# Changing an antibody Fv against an HPr family phosphocarrier protein

The target is an HPr family phosphocarrier protein from Eubacteriales.

Target sequence: MKEFSYVVTQAEGLHVRPAGILAKQAAKYQSDIWLLFNEKKVSARRLFAIMGLGVKCGASVTVQIEGPDEEQACQDILELFQNQL

Starting Fv, numbered sequentially along each chain: VH: EVQLQESGPSLVKPSQTLSLTCSVTGDSISSGILSWIRKFPGNKLEYMGYIFPSDYTDYHPSLKSRISITRDTSKNQHYLQLSSVTTEDTATYYCANTTTMYWGEGTLVTVSA VL: DIVLTQSPATLSVTPGDSVSLSCRASQSLGDDVHWYQQKSHESPRLLIKYGETSTSGIPSRFSGSGSGTDFTLSINSVETEDFGMYFCQQVLGIPLTFGGGTKLEIK

Predicted starting complex, target first:
Amino acid sequence: MKEFSYVVTQAEGLHVRPAGILAKQAAKYQSDIWLLFNEKKVSARRLFAIMGLGVKCGASVTVQIEGPDEEQACQDILELFQNQL
Amino acid sequence: EVQLQESGPSLVKPSQTLSLTCSVTGDSISSGILSWIRKFPGNKLEYMGYIFPSDYTDYHPSLKSRISITRDTSKNQHYLQLSSVTTEDTATYYCANTTTMYWGEGTLVTVSA
Amino acid sequence: DIVLTQSPATLSVTPGDSVSLSCRASQSLGDDVHWYQQKSHESPRLLIKYGETSTSGIPSRFSGSGSGTDFTLSINSVETEDFGMYFCQQVLGIPLTFGGGTKLEIK
């Protein structure tokens, strides 16, 4: 299991477009990818669930990744957050 | 126990603005995706739009020019305004927390001259 | 918009019959489908979320199956309280959309 936390830099947080980018990327992997925020845990593959977390600019979200390709998924998802989220 | 209740007029004249209030008890609305749904005669259901925890709104394209969804977290209420109504807007209107899947009881609104 | 097509539009059955209600999507949804029951003069009630997960308090005679574009709600041994409307809903994309509904009625 791999885990990292990231402070969201998008001015409007994890809204429809950033959430859609994340969900599309997360669907490429065999591993389970979870977002944790304010004691909620949701699948990163589910656009509506991501948006329901209410993550705003400046908020820290934790990502957990577990499965057969977790190393590659962790690298790619972290890079996605750094470059596009 | 979470309860959602719609309130507002049951009869609105064409060209007026329909205004509805959703009052929520048993849970805070601040973390939810709050939505308005309507059921037309003939049982067709349509999401009208959403207000997200970030206060971002997203509306059905056919309604975008005449709809507003807002919320007041201090009153634990959210609101629908639909301007320039016609008889085709006659429907049962529901408020919902789409994150938790709780729905209100619904309120019939008739648009008639 | 993602279109959901429910069939049949009306299903007439005798209590005790087992039935299946179909929902077909215009694109693959994975398992992002919910099923609702709506009885006359009531709000919709969530039965099944994400294709197969029953919600709390839902009788075990209700079950969901399918993935991708074809989804089924099954009712094993219909009871008199089960008559009403059934809707599928996709939760993959915005706007969220519903099927046209299946009316389950007494034969």

Every structure here is a model, and every effect on binding is predicted from those models rather than measured.

## VH F52→R

What happens when VH F52→R puts a positive charge in place of an aromatic ring in CDR-H2? The candidate is predicted to bind worse, so the starting design remains the current lead. Neither has a reliable pose on the target, which leaves no contacts to explain the difference.

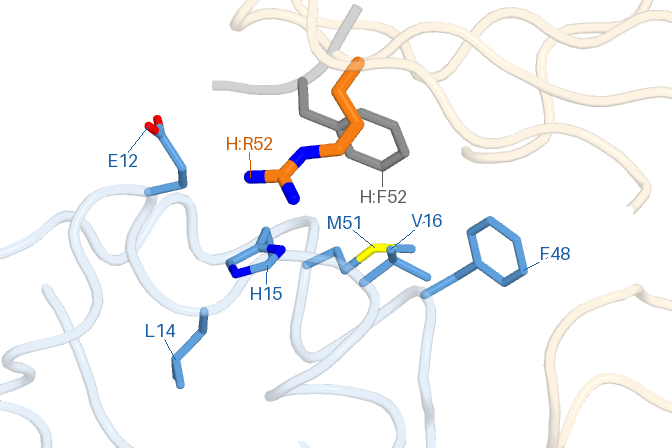
VH F52→R near target H15, F48 and M51, with the old side chain gray, the new one orange and target residues blue. Here and below, any dashes link polar atoms that lie close in one sampled model; some don't hold up in repeat predictions, and the text doesn't count them.

## VL D31→W

How does CDR-L1 take VL D31→W? The modelled interface deteriorates, and the change is dropped. A small acid becomes a bulky ring, but with the pose still uncertain, we cannot separate the effects of charge and size.

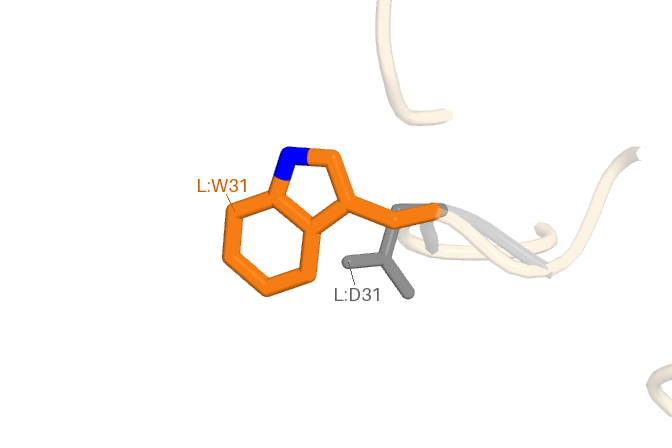
VL D31→W, with the old binder laid onto the new pose and no target residue close enough to draw.

## VL D31→Q and VL I94→M

What about VL D31→Q together with VL I94→M in CDR-L3? The pair is predicted to be damaging and is set aside. One change removes a charge and the other swaps a branched side chain for a flexible one. No dependable pose shows which matters.

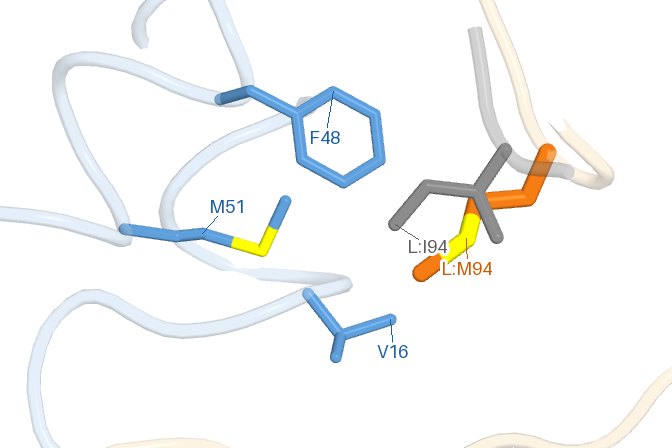
VL I94→M near target V16, F48 and M51.

## VH F52→M and VH Y56→V

Where do VH F52→M and VH Y56→V, both in CDR-H2, take us? This candidate is predicted to bind worse than the start, which stays in the lead. Aromatic rings give way to aliphatic side chains, though the unsettled pose offers no structural explanation.

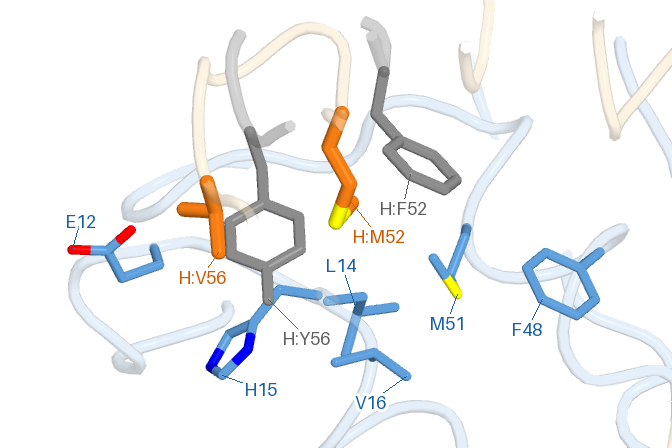
VH F52→M and VH Y56→V near target E12, H15, V16 and M51.

## VH P53→F

What does VH P53→F do for CDR-H2? The modelled interface improves, and this candidate becomes the current lead. The Fv now has a credible pose, with the new ring lying against target G54 and K56.

A glycine leaves the backbone exposed and a lysine offers a long hydrocarbon stem, both plausible resting places for a flat ring. Removing proline may also let the loop adjust.

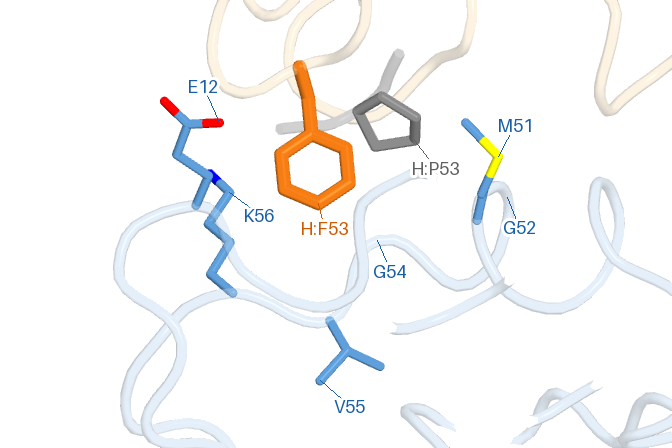
VH P53→F beside target G54, V55 and K56.

## VH F52→Y and VL L92→F

How does the Fv respond to VH F52→Y with VL L92→F in CDR-L3? The pair is predicted to be advantageous and is carried forward. VH Y52 keeps the phenylalanine's packing against target L14, H15 and M51, and adds hydrogen bonds to the backbone of L14 and M51. Nearby, VH Y56 picks up target E12.

VL position 92 only grazes target L47 with either side chain. The tyrosine hydroxyl is therefore the likelier source of the gain, although neither change is tested alone.

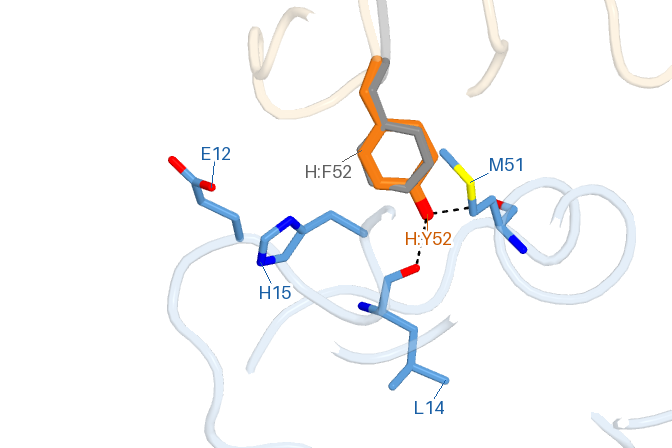
VH F52→Y among target L14, H15 and M51.

## VL D31→S and VL Y50→V

What follows from VL D31→S in CDR-L1 and VL Y50→V in CDR-L2? The modelled interface deteriorates sharply, and both are discarded. In the current lead, VL D31 forms a salt bridge with target R46 while VL Y50 lies against the same arginine.

This candidate has no trustworthy pose. An acid and an aromatic face are natural partners for arginine, and losing both at once may be the cause.

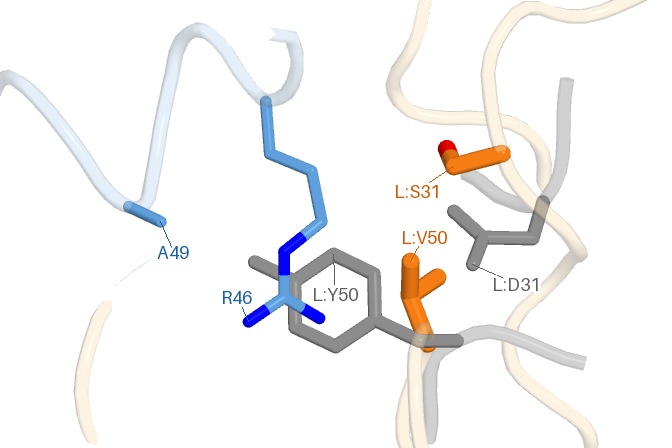
VL Y50→V and VL D31→S near target R46 and A49.

## VH Y52→L and VL V91→F

Suppose we combine VH Y52→L with VL V91→F in CDR-L3? The candidate is predicted to bind far worse, so the current lead stands. Its pose becomes uncertain. Leucine cannot supply the tyrosine's hydrogen bonds to target L14 and M51, while a large ring may not fit where VL V91 just brushes target F48. Either could be responsible.

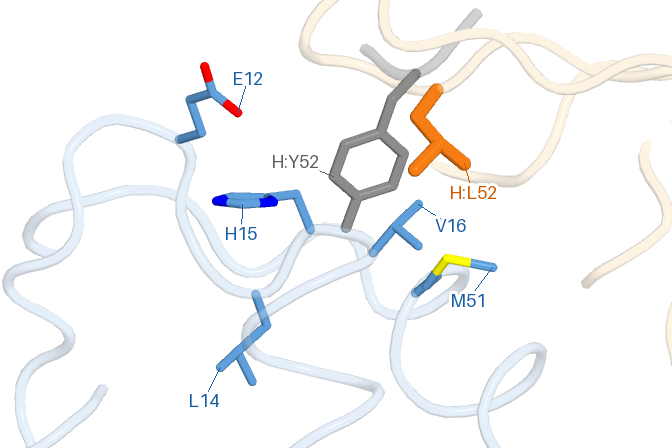
VH Y52→L near target L14, H15 and M51.

## VH S30→E and VH Y56→W

What comes of VH S30→E in CDR-H1 and VH Y56→W in CDR-H2? Together they are predicted to be advantageous, giving a new lead. VH position 30 has no consistent contact with the target before or after. VH Y56 rests on target E12, H15 and V16, whereas the tryptophan rests on H15 and V16.

The broader ring may cover these residues better, but the contacts alone do not account for the gain.

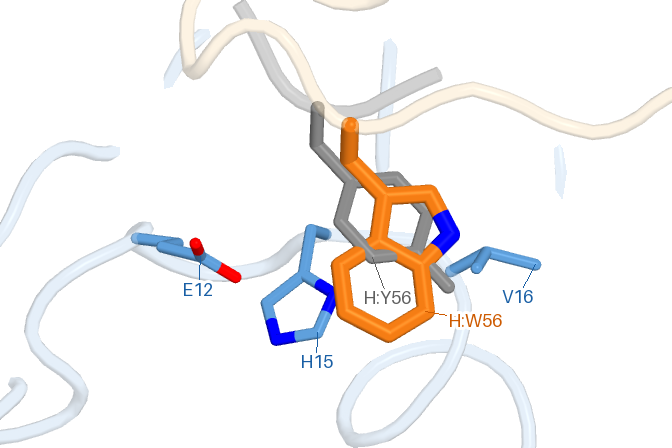
VH Y56→W beside target E12, H15 and V16.

## VH G32→S and VH I33→V

How much do VH G32→S and VH I33→V, neighbours in CDR-H1, matter? They are predicted to be severely damaging and are not kept. In the current lead, VH I33 packs against target F48 and M51, while VH G32 makes no regular contact.

The candidate loses its well-defined pose. Valine may fall short of the hydrophobic patch, or serine may disturb a loop shape that depends on glycine.

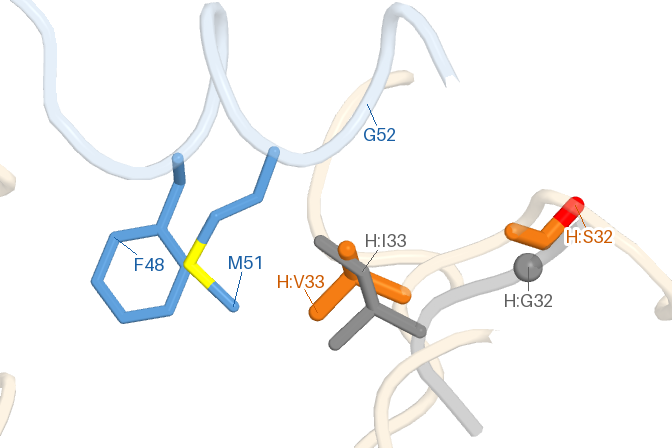
VH I33→V and VH G32→S near target F48, M51 and G52.

## VH F53→Y and VH S54→R

What if CDR-H2 receives VH F53→Y and VH S54→R? The modelled interface deteriorates greatly, and the current lead is retained. VH Y53 keeps target K56 but leaves G54 for E12, hydrogen bonding to the backbone of E12 and G13. VH R54 trades the serine's packing on target E12 for a bond to the A11 backbone.

VH Y50 gains a hydrogen bond and packing with target H15. However, VH I33 loses target F48, VH W56 loses target V16, and VH Y52 loses its bond to target L14. The new polar contacts seem to come at the cost of a better-seated arrangement.

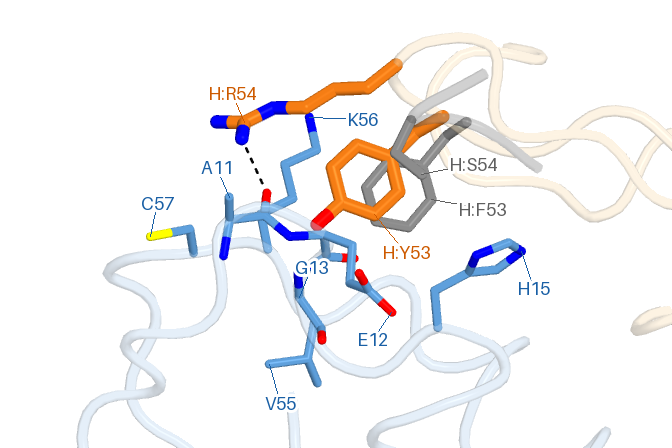
VH F53→Y and VH S54→R near target A11, E12, G13 and K56.

## VH Y50→V and VL L96→S

How do VH Y50→V in CDR-H2 and VL L96→S in CDR-L3 fare? This candidate is predicted to bind much worse and goes no further. Both original residues pack against target F48, and VH Y50 also meets target M51. Shrinking them together probably leaves this hydrophobic patch poorly covered, and no convincing pose remains.

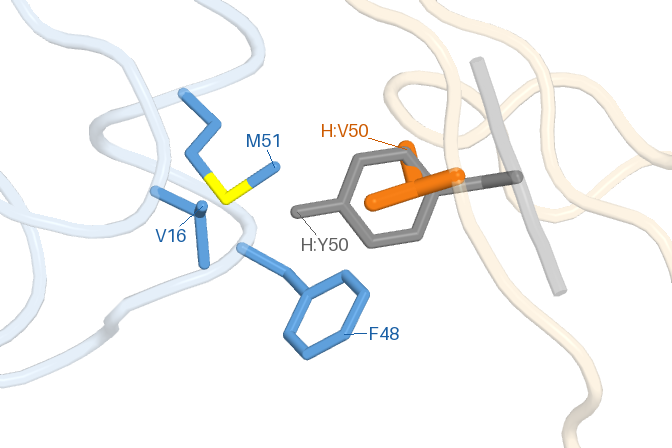
VH Y50→V near target V16, F48 and M51.

## VH S54→T and VH D58→N

What is the effect of VH S54→T and VH D58→N in CDR-H2? The pair is predicted to be damaging, leaving the current lead in place. VH T54 still lies against target E12, but VH N58 loses the aspartate's faint contact with target V16. That valine also exchanges VH W56 for VL I94 as a partner, which may be a poorer fit.

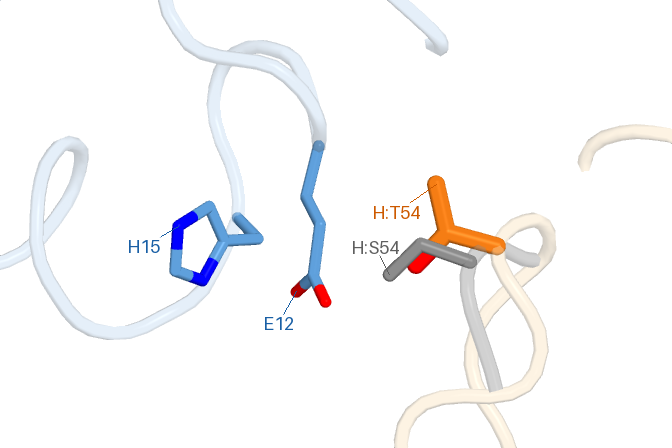
VH S54→T beside target E12 and H15.

## VL V91→Q

What does VL V91→Q do by itself in CDR-L3? The modelled interface deteriorates markedly, so valine stays. The valine only skims target F48, and glutamine similarly skims L47 and F48.

Other contacts move more. VL I94 gains target V16 and L47, while VH S54, W56 and T99 lose target E12, V16 and G52, respectively. A longer side chain here may shift the whole Fv. The earlier candidate with phenylalanine is consistent with limited room, though it carries another change.

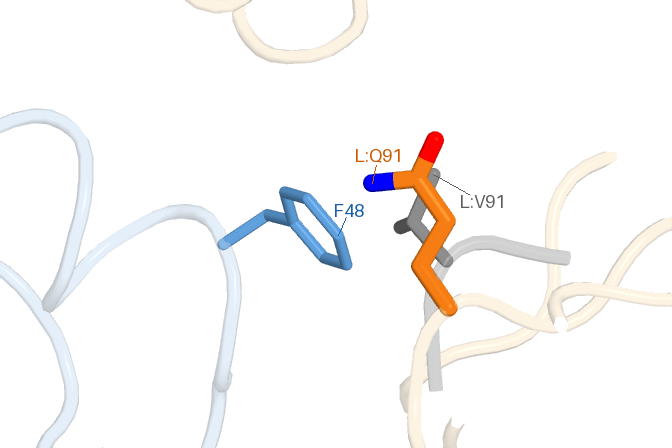
VL V91→Q beside target F48.

## VH T99→A and VL D32→N

Where do VH T99→A in CDR-H3 and VL D32→N in CDR-L1 leave the design? It is predicted to bind far worse, and neither is adopted. VH T99 packs against target G52, whereas alanine makes only glancing contact with G52 and F48. VL D32 lies against target R46, but asparagine instead bonds to the R45 backbone.

VH S54 gains a hydrogen bond to target E12, and VH I33 loses target F48. The new bonds apparently cannot offset looser packing and the loss of an acid beside R46.

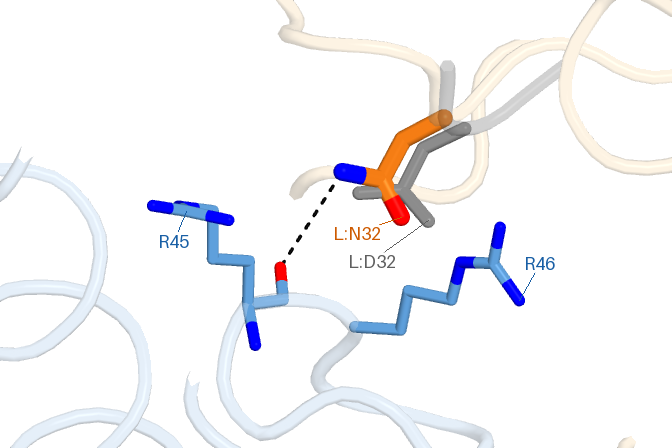
VL D32→N beside target R45 and R46.

## VL T53→E and VL L96→I

What do VL T53→E in CDR-L2 and VL L96→I in CDR-L3 bring? The modelled interface improves, and both enter the current lead. VL T53 has no lasting target contact, but glutamate forms a salt bridge with target R46. VL I96 packs against target F48 as leucine does, although VH I33 loses its contact there. The added charge pairing is a plausible explanation, but the changes are not separated.

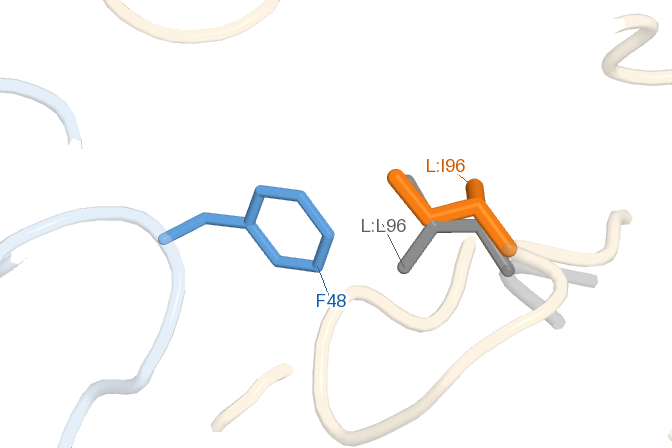
VL L96→I beside target F48.

## What the target asks of a binder

That last candidate is the best overall and is predicted to bind far better than the start. It carries VH S30→E, F52→Y, P53→F and Y56→W, with VL T53→E, L92→F and L96→I.

Final Fv: VH: EVQLQESGPSLVKPSQTLSLTCSVTGDSIESGILSWIRKFPGNKLEYMGYIYFSDWTDYHPSLKSRISITRDTSKNQHYLQLSSVTTEDTATYYCANTTTMYWGEGTLVTVSA VL: DIVLTQSPATLSVTPGDSVSLSCRASQSLGDDVHWYQQKSHESPRLLIKYGEESTSGIPSRFSGSGSGTDFTLSINSVETEDFGMYFCQQVFGIPITFGGGTKLEIK

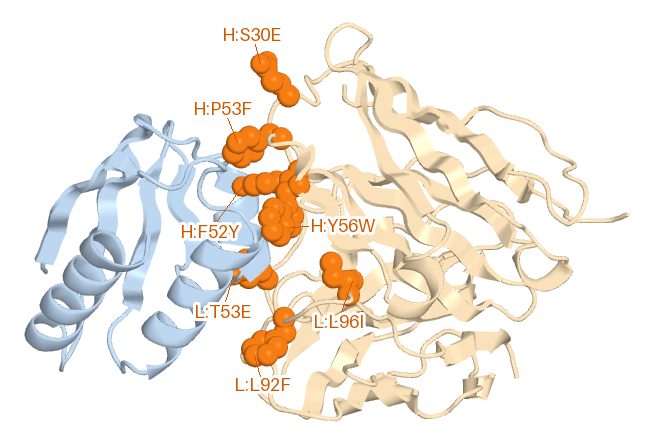
The final complex, with the target pale blue, the binder pale orange and side chains that differ from the start as orange spheres.

The predictions favor hydrophobic cover for target F48 and M51. VH Y50 spans both, VH I33 meets M51, and VH T98, VL I94 and VL I96 surround F48. VH T99 sits against neighbouring target G52.

They also favor an aromatic CDR-H2. VH Y52 combines packing with hydrogen bonds to the target L14 and M51 backbone, VH F53 lies along target G54, V55 and K56, and VH W56 covers target E12, H15 and V16. Around target R46, the preferred partners are the acids VL D31 and E53 and the ring of VL Y50.

The models argue against shrinking the hydrophobic side chains, removing acids near target R46, enlarging VL V91 or VH S54, and gaining hydrogen bonds at the expense of established packing. Most of these lessons come from paired changes, so they speak more firmly about each patch than about any single residue.